# Shaping a minibinder against a DUF2017 protein

The target is a DUF2017 domain-containing protein, and the sequence used here may cover just one domain of it. The site is a largely helical surface with adjoining loops, mixing nonpolar side chains with charged and polar ones.

Target sequence: MATAFKRKGSRIVARLDDNERAIVRELLDQTRQLLEPSGGSSGDPVEDLLAGLGSAPDPEEVAGRDPALARLLPDGHRGDPEVAAEFRALTEHGLRQRKTANLSTAIEALDQPAHRDRLELDVGQAQALLIGLADVRLALGERLELRSDEDSERLQQELAQAAVDGSQDPRVVIGLYYDFLTWMQESLAGAML

Starting minibinder, 63 residues: MRRFRRFSRAEAVPVLFEIIRKFMSGDKPPLSDEELKIYSSVAKSFLERYPRRVFRRIRRRRR

The predicted pose of the binder on its target:
């Protein structure tokens, strides 16, 4: 059974069983894959480097972009479209790189050997997981169509109804994981204060 | 801890990863009958195992 995060000295500690770890890890990994460059992961370092050159994203690619990726890589400048495109050209590659590195750190923290389901984090790992969970929730929020407070309330009602009468809607299961990650993030943030 | 009563861990986890991958892809392809069975089992197991976590958070917000 998962427990809330608690500060224990210089460490932040919780318990996550094997299934909980695997699901959280998979969600972090899928979110990291959304952030991979257009060429994807080639496995060839020279090809990956060349894919990063000329880092300005194609405006047509941005306009047709996966909405979940757009949530992760928001437009940093909302005024003049030409200024917004130039701002993206200067900043988006770095943002992708930082989010990918951060998600990798969070995944590695979950991959640590667990004794009796204990997850023990130093401050850097806790920060990486906290930010990574926020990124996962942005992507899942888009997939769940959570665009307003009303949408979030509707999801909570759907989850409550499914607890009473069951559901075969895949959205319910993903919504349960979204709610679990929200709790986890709140717990982790609280422990870090 | 390993609470998939209808499925072993070795059976259930790869199918859950595939379901997550399909949902995260944005294509939202239809789930097979087998995937739906695993979804139903996971949802039921999650609600049975963690009802206090979900409802405790909700109850705190209402108070």

All structures and binding effects described here are evaluated in silico, not measured. Each step modifies the current lead and is compared with it, and every substitution is in the binder. The starting design, our first lead, has no reliable placement on the target.

## Step 1: F23Y and F46Y

F23Y in helix 1 and F46Y in helix 2 are predicted to leave binding essentially unchanged. Each adds a hydroxyl to an aromatic ring, but the binder still finds no clear position, so there are no contacts to interpret. The starting design stays.

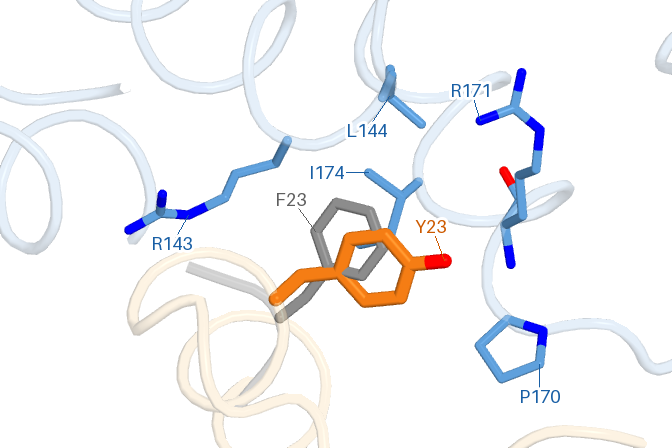
F23Y near target R143, L144, P170, R171 and I174, with the old side chain gray, the new one orange and target residues blue. Dashes in these pictures mark polar contacts in a single prediction; the text counts only contacts that most of the models share.

## Step 2: R9L and M24E

Together, R9L and M24E are expected to reduce affinity, and they are dropped. They remove a positive charge from helix 1 and add a negative one. With neither version reliably docked, the cause is unclear.

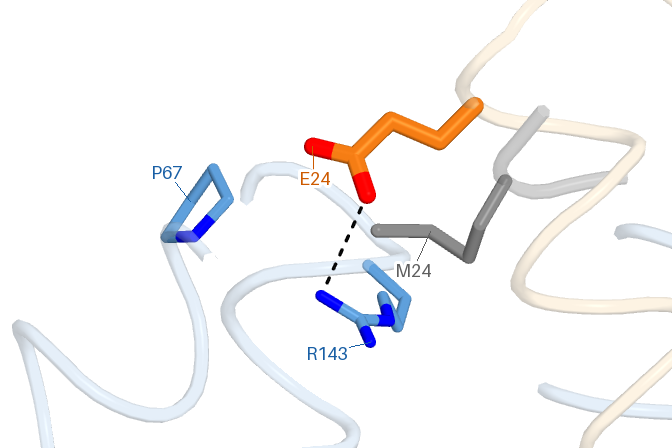
M24E near target P67 and R143, with the old binder laid onto the new pose.

## Step 3: M24L and Y39T

M24L with Y39T is predicted to improve binding greatly, and this becomes the current lead. A well-defined complex now appears. In helix 1, L24 packs against target Q30, A139 and L140, while its backbone hydrogen-bonds to target R143. In helix 2, T39 rests on target Q168. Leucine plausibly suits the partly nonpolar patch, and threonine may fit more easily than tyrosine, but their contributions cannot be separated.

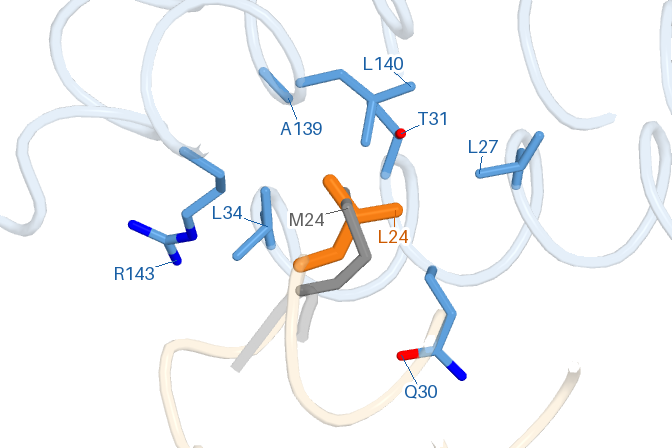
M24L among target L27, Q30, A139, L140 and R143.

## Step 4: F23T and S40V

A large reduction in affinity is expected from F23T and S40V, so neither is kept. Binder F23 lies against target R143, L144, R171 and I174; threonine keeps the backbone hydrogen bond to R143 but no longer reaches L144 or R171. In helix 2, V40 touches target Q168 as serine did, yet the binder shifts and T39 loses that partner. Removing the broad ring is a likely cause, though S40V may contribute.

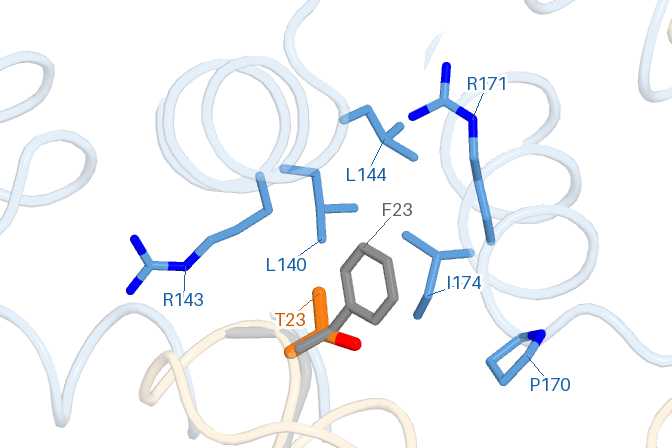
F23T beside target R143, L144, R171 and I174.

## Step 5: A43L

A43L, in helix 2, is predicted to impair binding and is set aside. Alanine only grazes target S167, V172, V173 and L176. Leucine packs against A162, G166, S167 and L176, away from the two valines. The binder's tail gains contacts, but its S40, L47 and R52 lose theirs with target Q168, L176 and Q156, respectively. Leucine's shape may unsettle its neighbours.

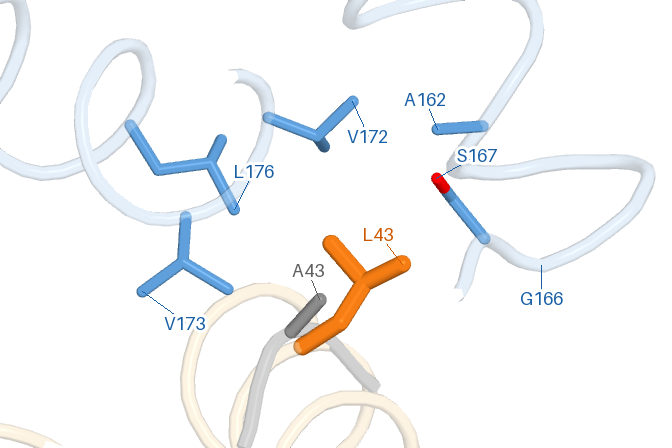
A43L with target A162, G166, S167, V172, V173 and L176.

## Step 6: A43I

A43I is expected to enhance affinity, giving a new lead. Isoleucine turns alanine's glancing contacts into packing on target S167, V172, V173 and L176, and adds Q168. Binder I19 picks up target V173, although V42 and Y50 lose contacts. Since leucine has the same volume, shape is the likely difference: isoleucine branches closer to the backbone, apparently where this surface has room.

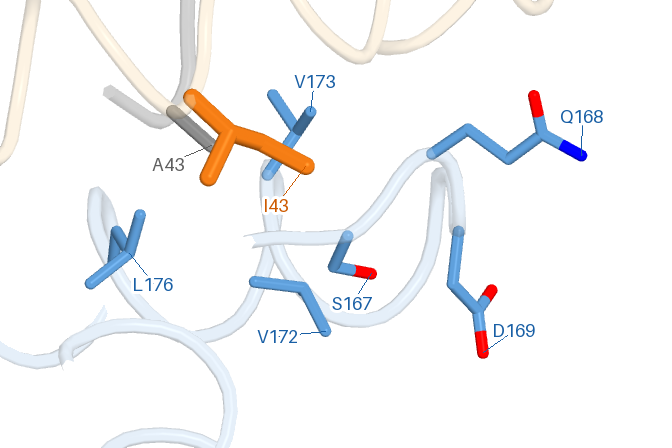
A43I with target S167, Q168, V172, V173 and L176.

## Step 7: F17Y and F23L

The helix 1 pair F17Y and F23L is predicted to impair binding severely, and the lead stands. Binder F17 normally covers target A22, I23 and E26, while F23 lies on target R143 and I174. The variant has no dependable pose. This fits a need for a ring at position 23, although the added hydroxyl at 17 could also matter.

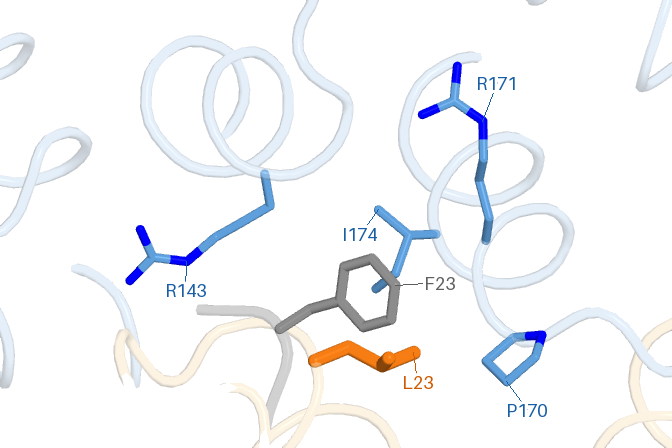
F23L near target R143, P170, R171 and I174.

## Step 8: F17K

Little change in affinity is expected from F17K, which is not adopted. Lysine still packs on target E26 but gives up A22 and I23, while small gains and losses occur elsewhere. The ring at binder position 17 therefore seems dispensable, perhaps because lysine is comfortable beside an acidic residue.

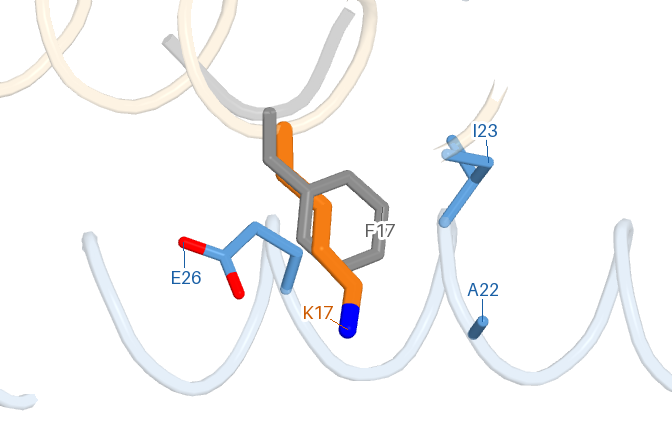
F17K beside target A22, I23 and E26.

## Step 9: I58Y

I58Y, in the binder's C-terminal tail, is predicted to make little difference to binding, so isoleucine stays. Tyrosine trades a contact with target A160 for packing on W183 and E186, and binder R52 and F55 gain contacts too. A flexible tail may simply have several comparable arrangements.

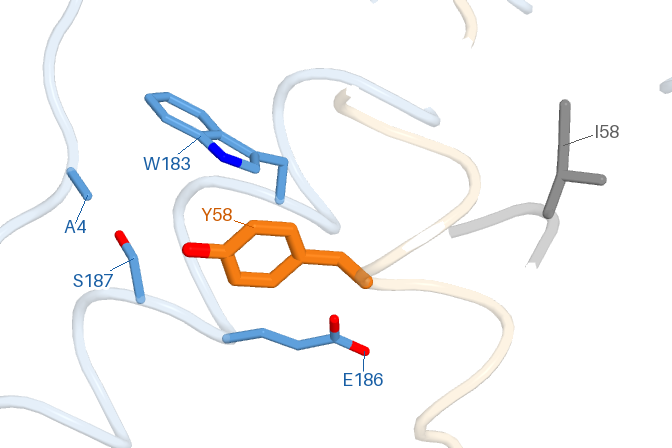
I58Y near target W183, E186 and S187, with the old binder laid onto the new pose.

## Step 10: L24K, L31Q and R49I

Combining L24K, L31Q and R49I is expected to reduce affinity sharply, and all are discarded. No clear docking survives. Lysine brings charge to the patch at target A139 and L140, close to positive R143. Glutamine replaces a loop leucine that packs on target P170. In helix 2, isoleucine cannot make R49's salt bridges to target D17 and E20. Any of these could be responsible.

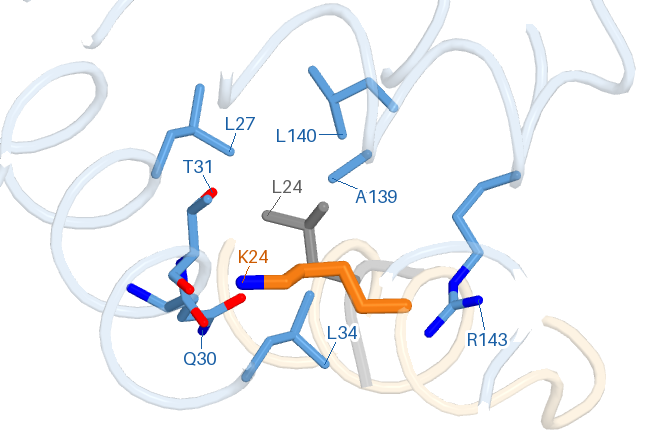
L24K near target Q30, A139, L140 and R143.

## Step 11: L24A and L36N

With L24A and L36N, binding is predicted to be strongly impaired, and the lead is unchanged. A24 keeps the backbone hydrogen bond to target R143 but loses the packing on Q30, A139 and L140. In helix 2, N36 still touches target Q168, while binder S40 loses its hold on S167 and Q168. The vacated leucine site is the more obvious suspect, though it is not tested alone.

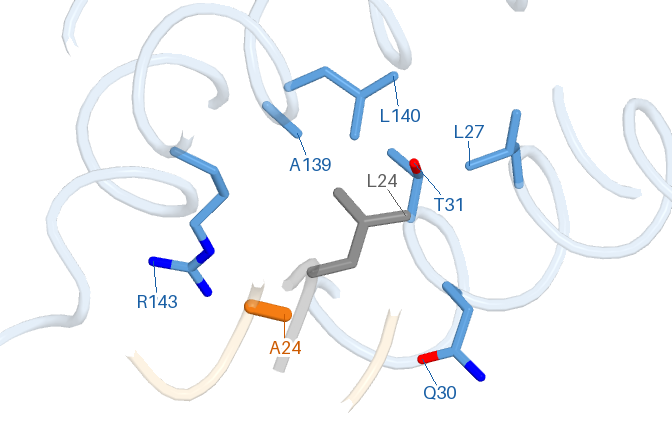
L24A facing target Q30, A139, L140 and R143.

## Step 12: R21L and R57K

R21L and R57K are expected to leave affinity about where it is, and are not carried forward. In helix 1, leucine only brushes target Q30, where arginine packed. In the tail, lysine loses R57's salt bridge to target D179. Neither interaction appears essential, possibly because exposed polar groups are nearly as well satisfied by water.

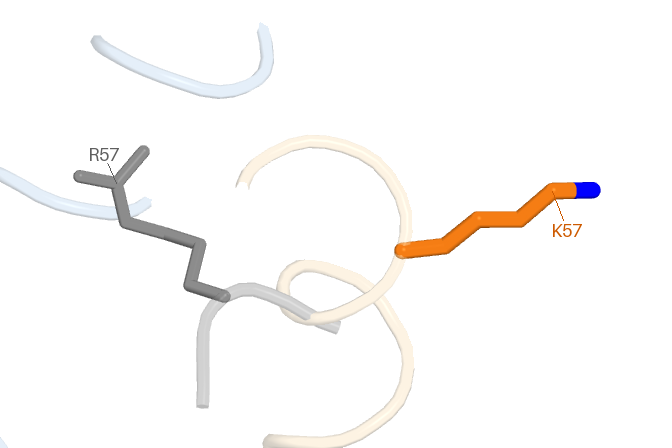
R57K, with the old binder laid onto the new pose and no target residue close enough to draw.

## Step 13: I20Q, L24Y and L47Y

The triple substitution I20Q, L24Y and L47Y is predicted to impair binding substantially and is rejected. Binder Q20 exchanges packing on target E26, L27 and Q30 for hydrogen bonds to Q30 and Y177. Y24 touches target L140 and R143 but loses Q30, A139 and the backbone hydrogen bond. In helix 2, Y47 leaves target L176 for L159 and A160. The whole binder shifts, suggesting that the new polar bonds do not compensate for disturbed aliphatic packing.

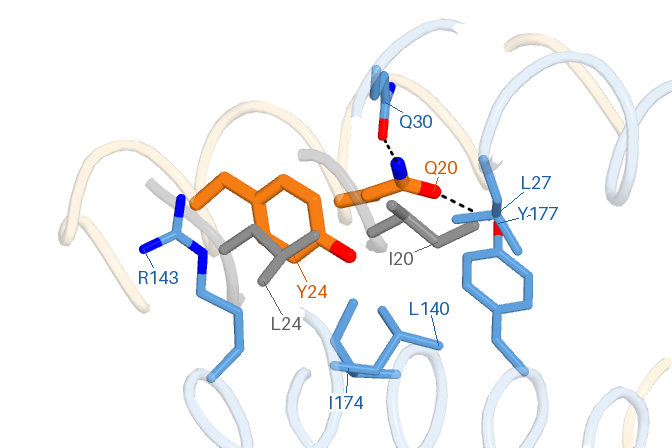
L24Y and I20Q near target L27, Q30, L140, R143 and Y177, with the old binder laid onto the new pose.

## Step 14: R9S and L31I

Affinity is expected to fall with R9S and L31I, so both are left behind. Near the start of helix 1, serine hydrogen-bonds to target N19 instead of packing on it. I31 scarcely reaches target P170, and binder I19 and I43 lose V173 and Q168, respectively. Looser packing along this target segment may explain the result.

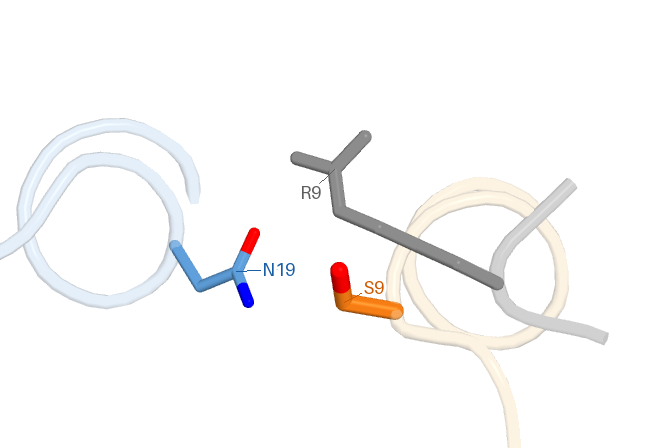
R9S beside target N19.

## Step 15: F23W, S40A and V54M

F23W, S40A and V54M together are predicted to improve binding, and the variant takes over as the current lead. W23 retains its interactions with target R143 and I174 and extends onto P170 and R171. A40 gives up a hydrogen bond to the backbone of target S167 but still packs on Q168. In the tail, M54 reaches target W183, whereas valine only grazed L176. Broader packing plausibly drives the gain, but no single substitution can claim it.

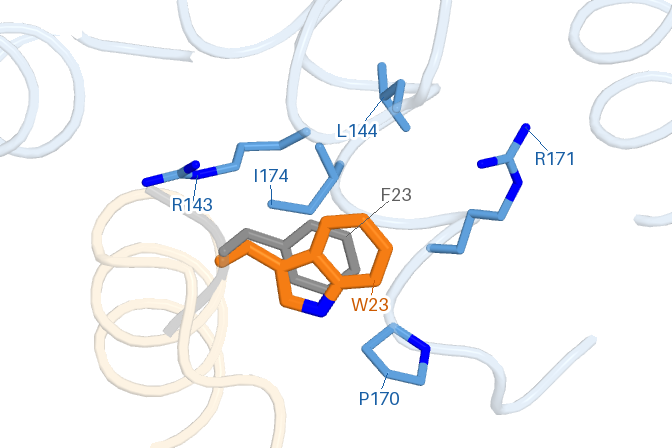
F23W among target R143, P170, R171 and I174.

## Step 16: R9E

R9E is expected to have little effect on affinity, and arginine is retained. Glutamate replaces packing on target N19 with a hydrogen bond, and binder R49 loses its contact with target M1. Tolerance of a charge reversal suggests that position 9 is peripheral, which points toward L31I as the trouble in step 14.

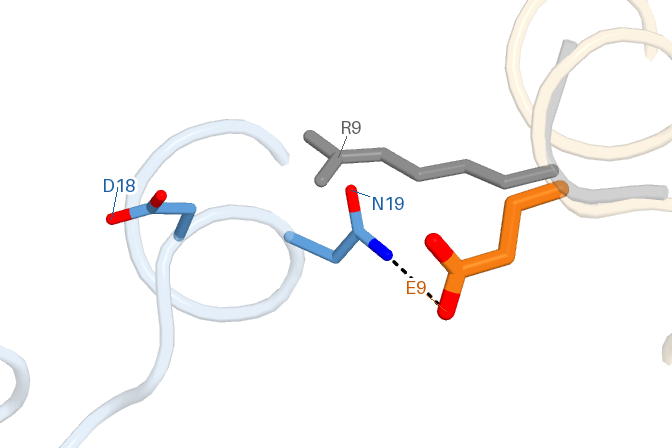
R9E beside target D18 and N19.

## Step 17: R49K and I58Y

Predicted binding holds roughly steady with R49K and I58Y, and the lead remains. K49 preserves the packing on target M1 and both salt bridges to D17 and E20, so either basic residue seems to serve. Neither side chain at binder position 58 makes a lasting contact.

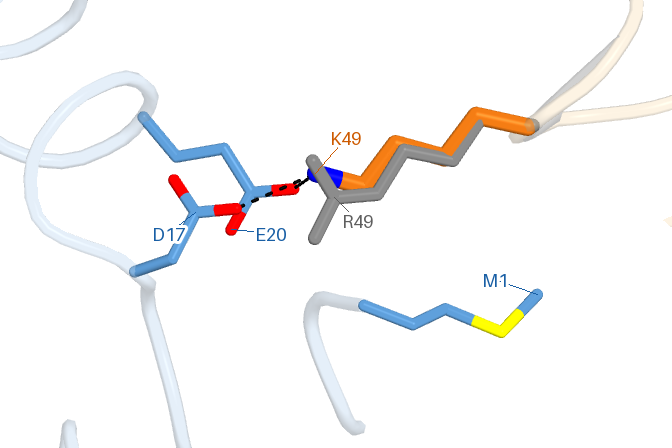
R49K with target M1, D17 and E20.

## The resulting design

The best design is that of step 15, carrying F23W, M24L, Y39T, S40A, A43I and V54M. It has a confidently modelled interface and is predicted to bind far better than the start.

Final sequence: MRRFRRFSRAEAVPVLFEIIRKWLSGDKPPLSDEELKITASVIKSFLERYPRRMFRRIRRRRR

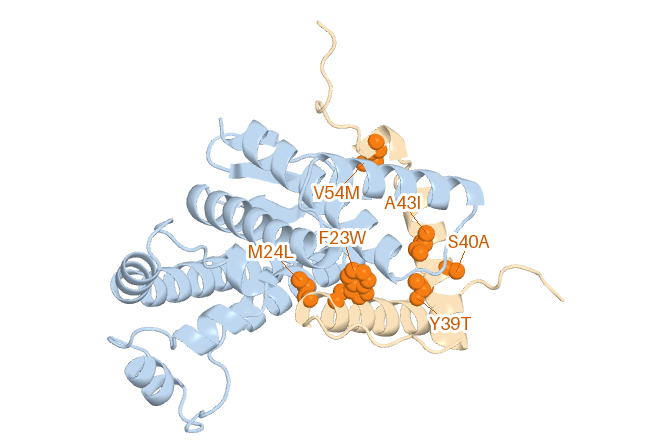
The final complex, with the target pale blue, the binder pale orange and side chains that differ from the start as orange spheres.

## What this target wants

The predictions favor shape-matched hydrophobic packing from both helices. Binder position 24 does best with leucine against target L27, Q30, A139 and L140. Position 23 favors a large aromatic over target R143, P170, R171 and I174, and both positions offer backbone hydrogen bonds to R143. At position 43, isoleucine against target V172, V173 and L176 outperforms alanine and leucine, the clearest isolated result.

Around these, the favored design keeps aliphatic residues at binder positions 20, 31 and 47, small ones at 39 and 40 beside target Q168, and a basic residue at 49 facing target D17 and E20. Binder F46, Y50, M54 and F55 cover the target surface from L176 to W183. Positions 9, 17, 21, 57 and 58 appear more tolerant.

The predictions argue against leucine at 43, smaller nonaromatic residues at 23, and alanine, tyrosine or a charge at 24, although the evidence for 23 and 24 comes from combined substitutions.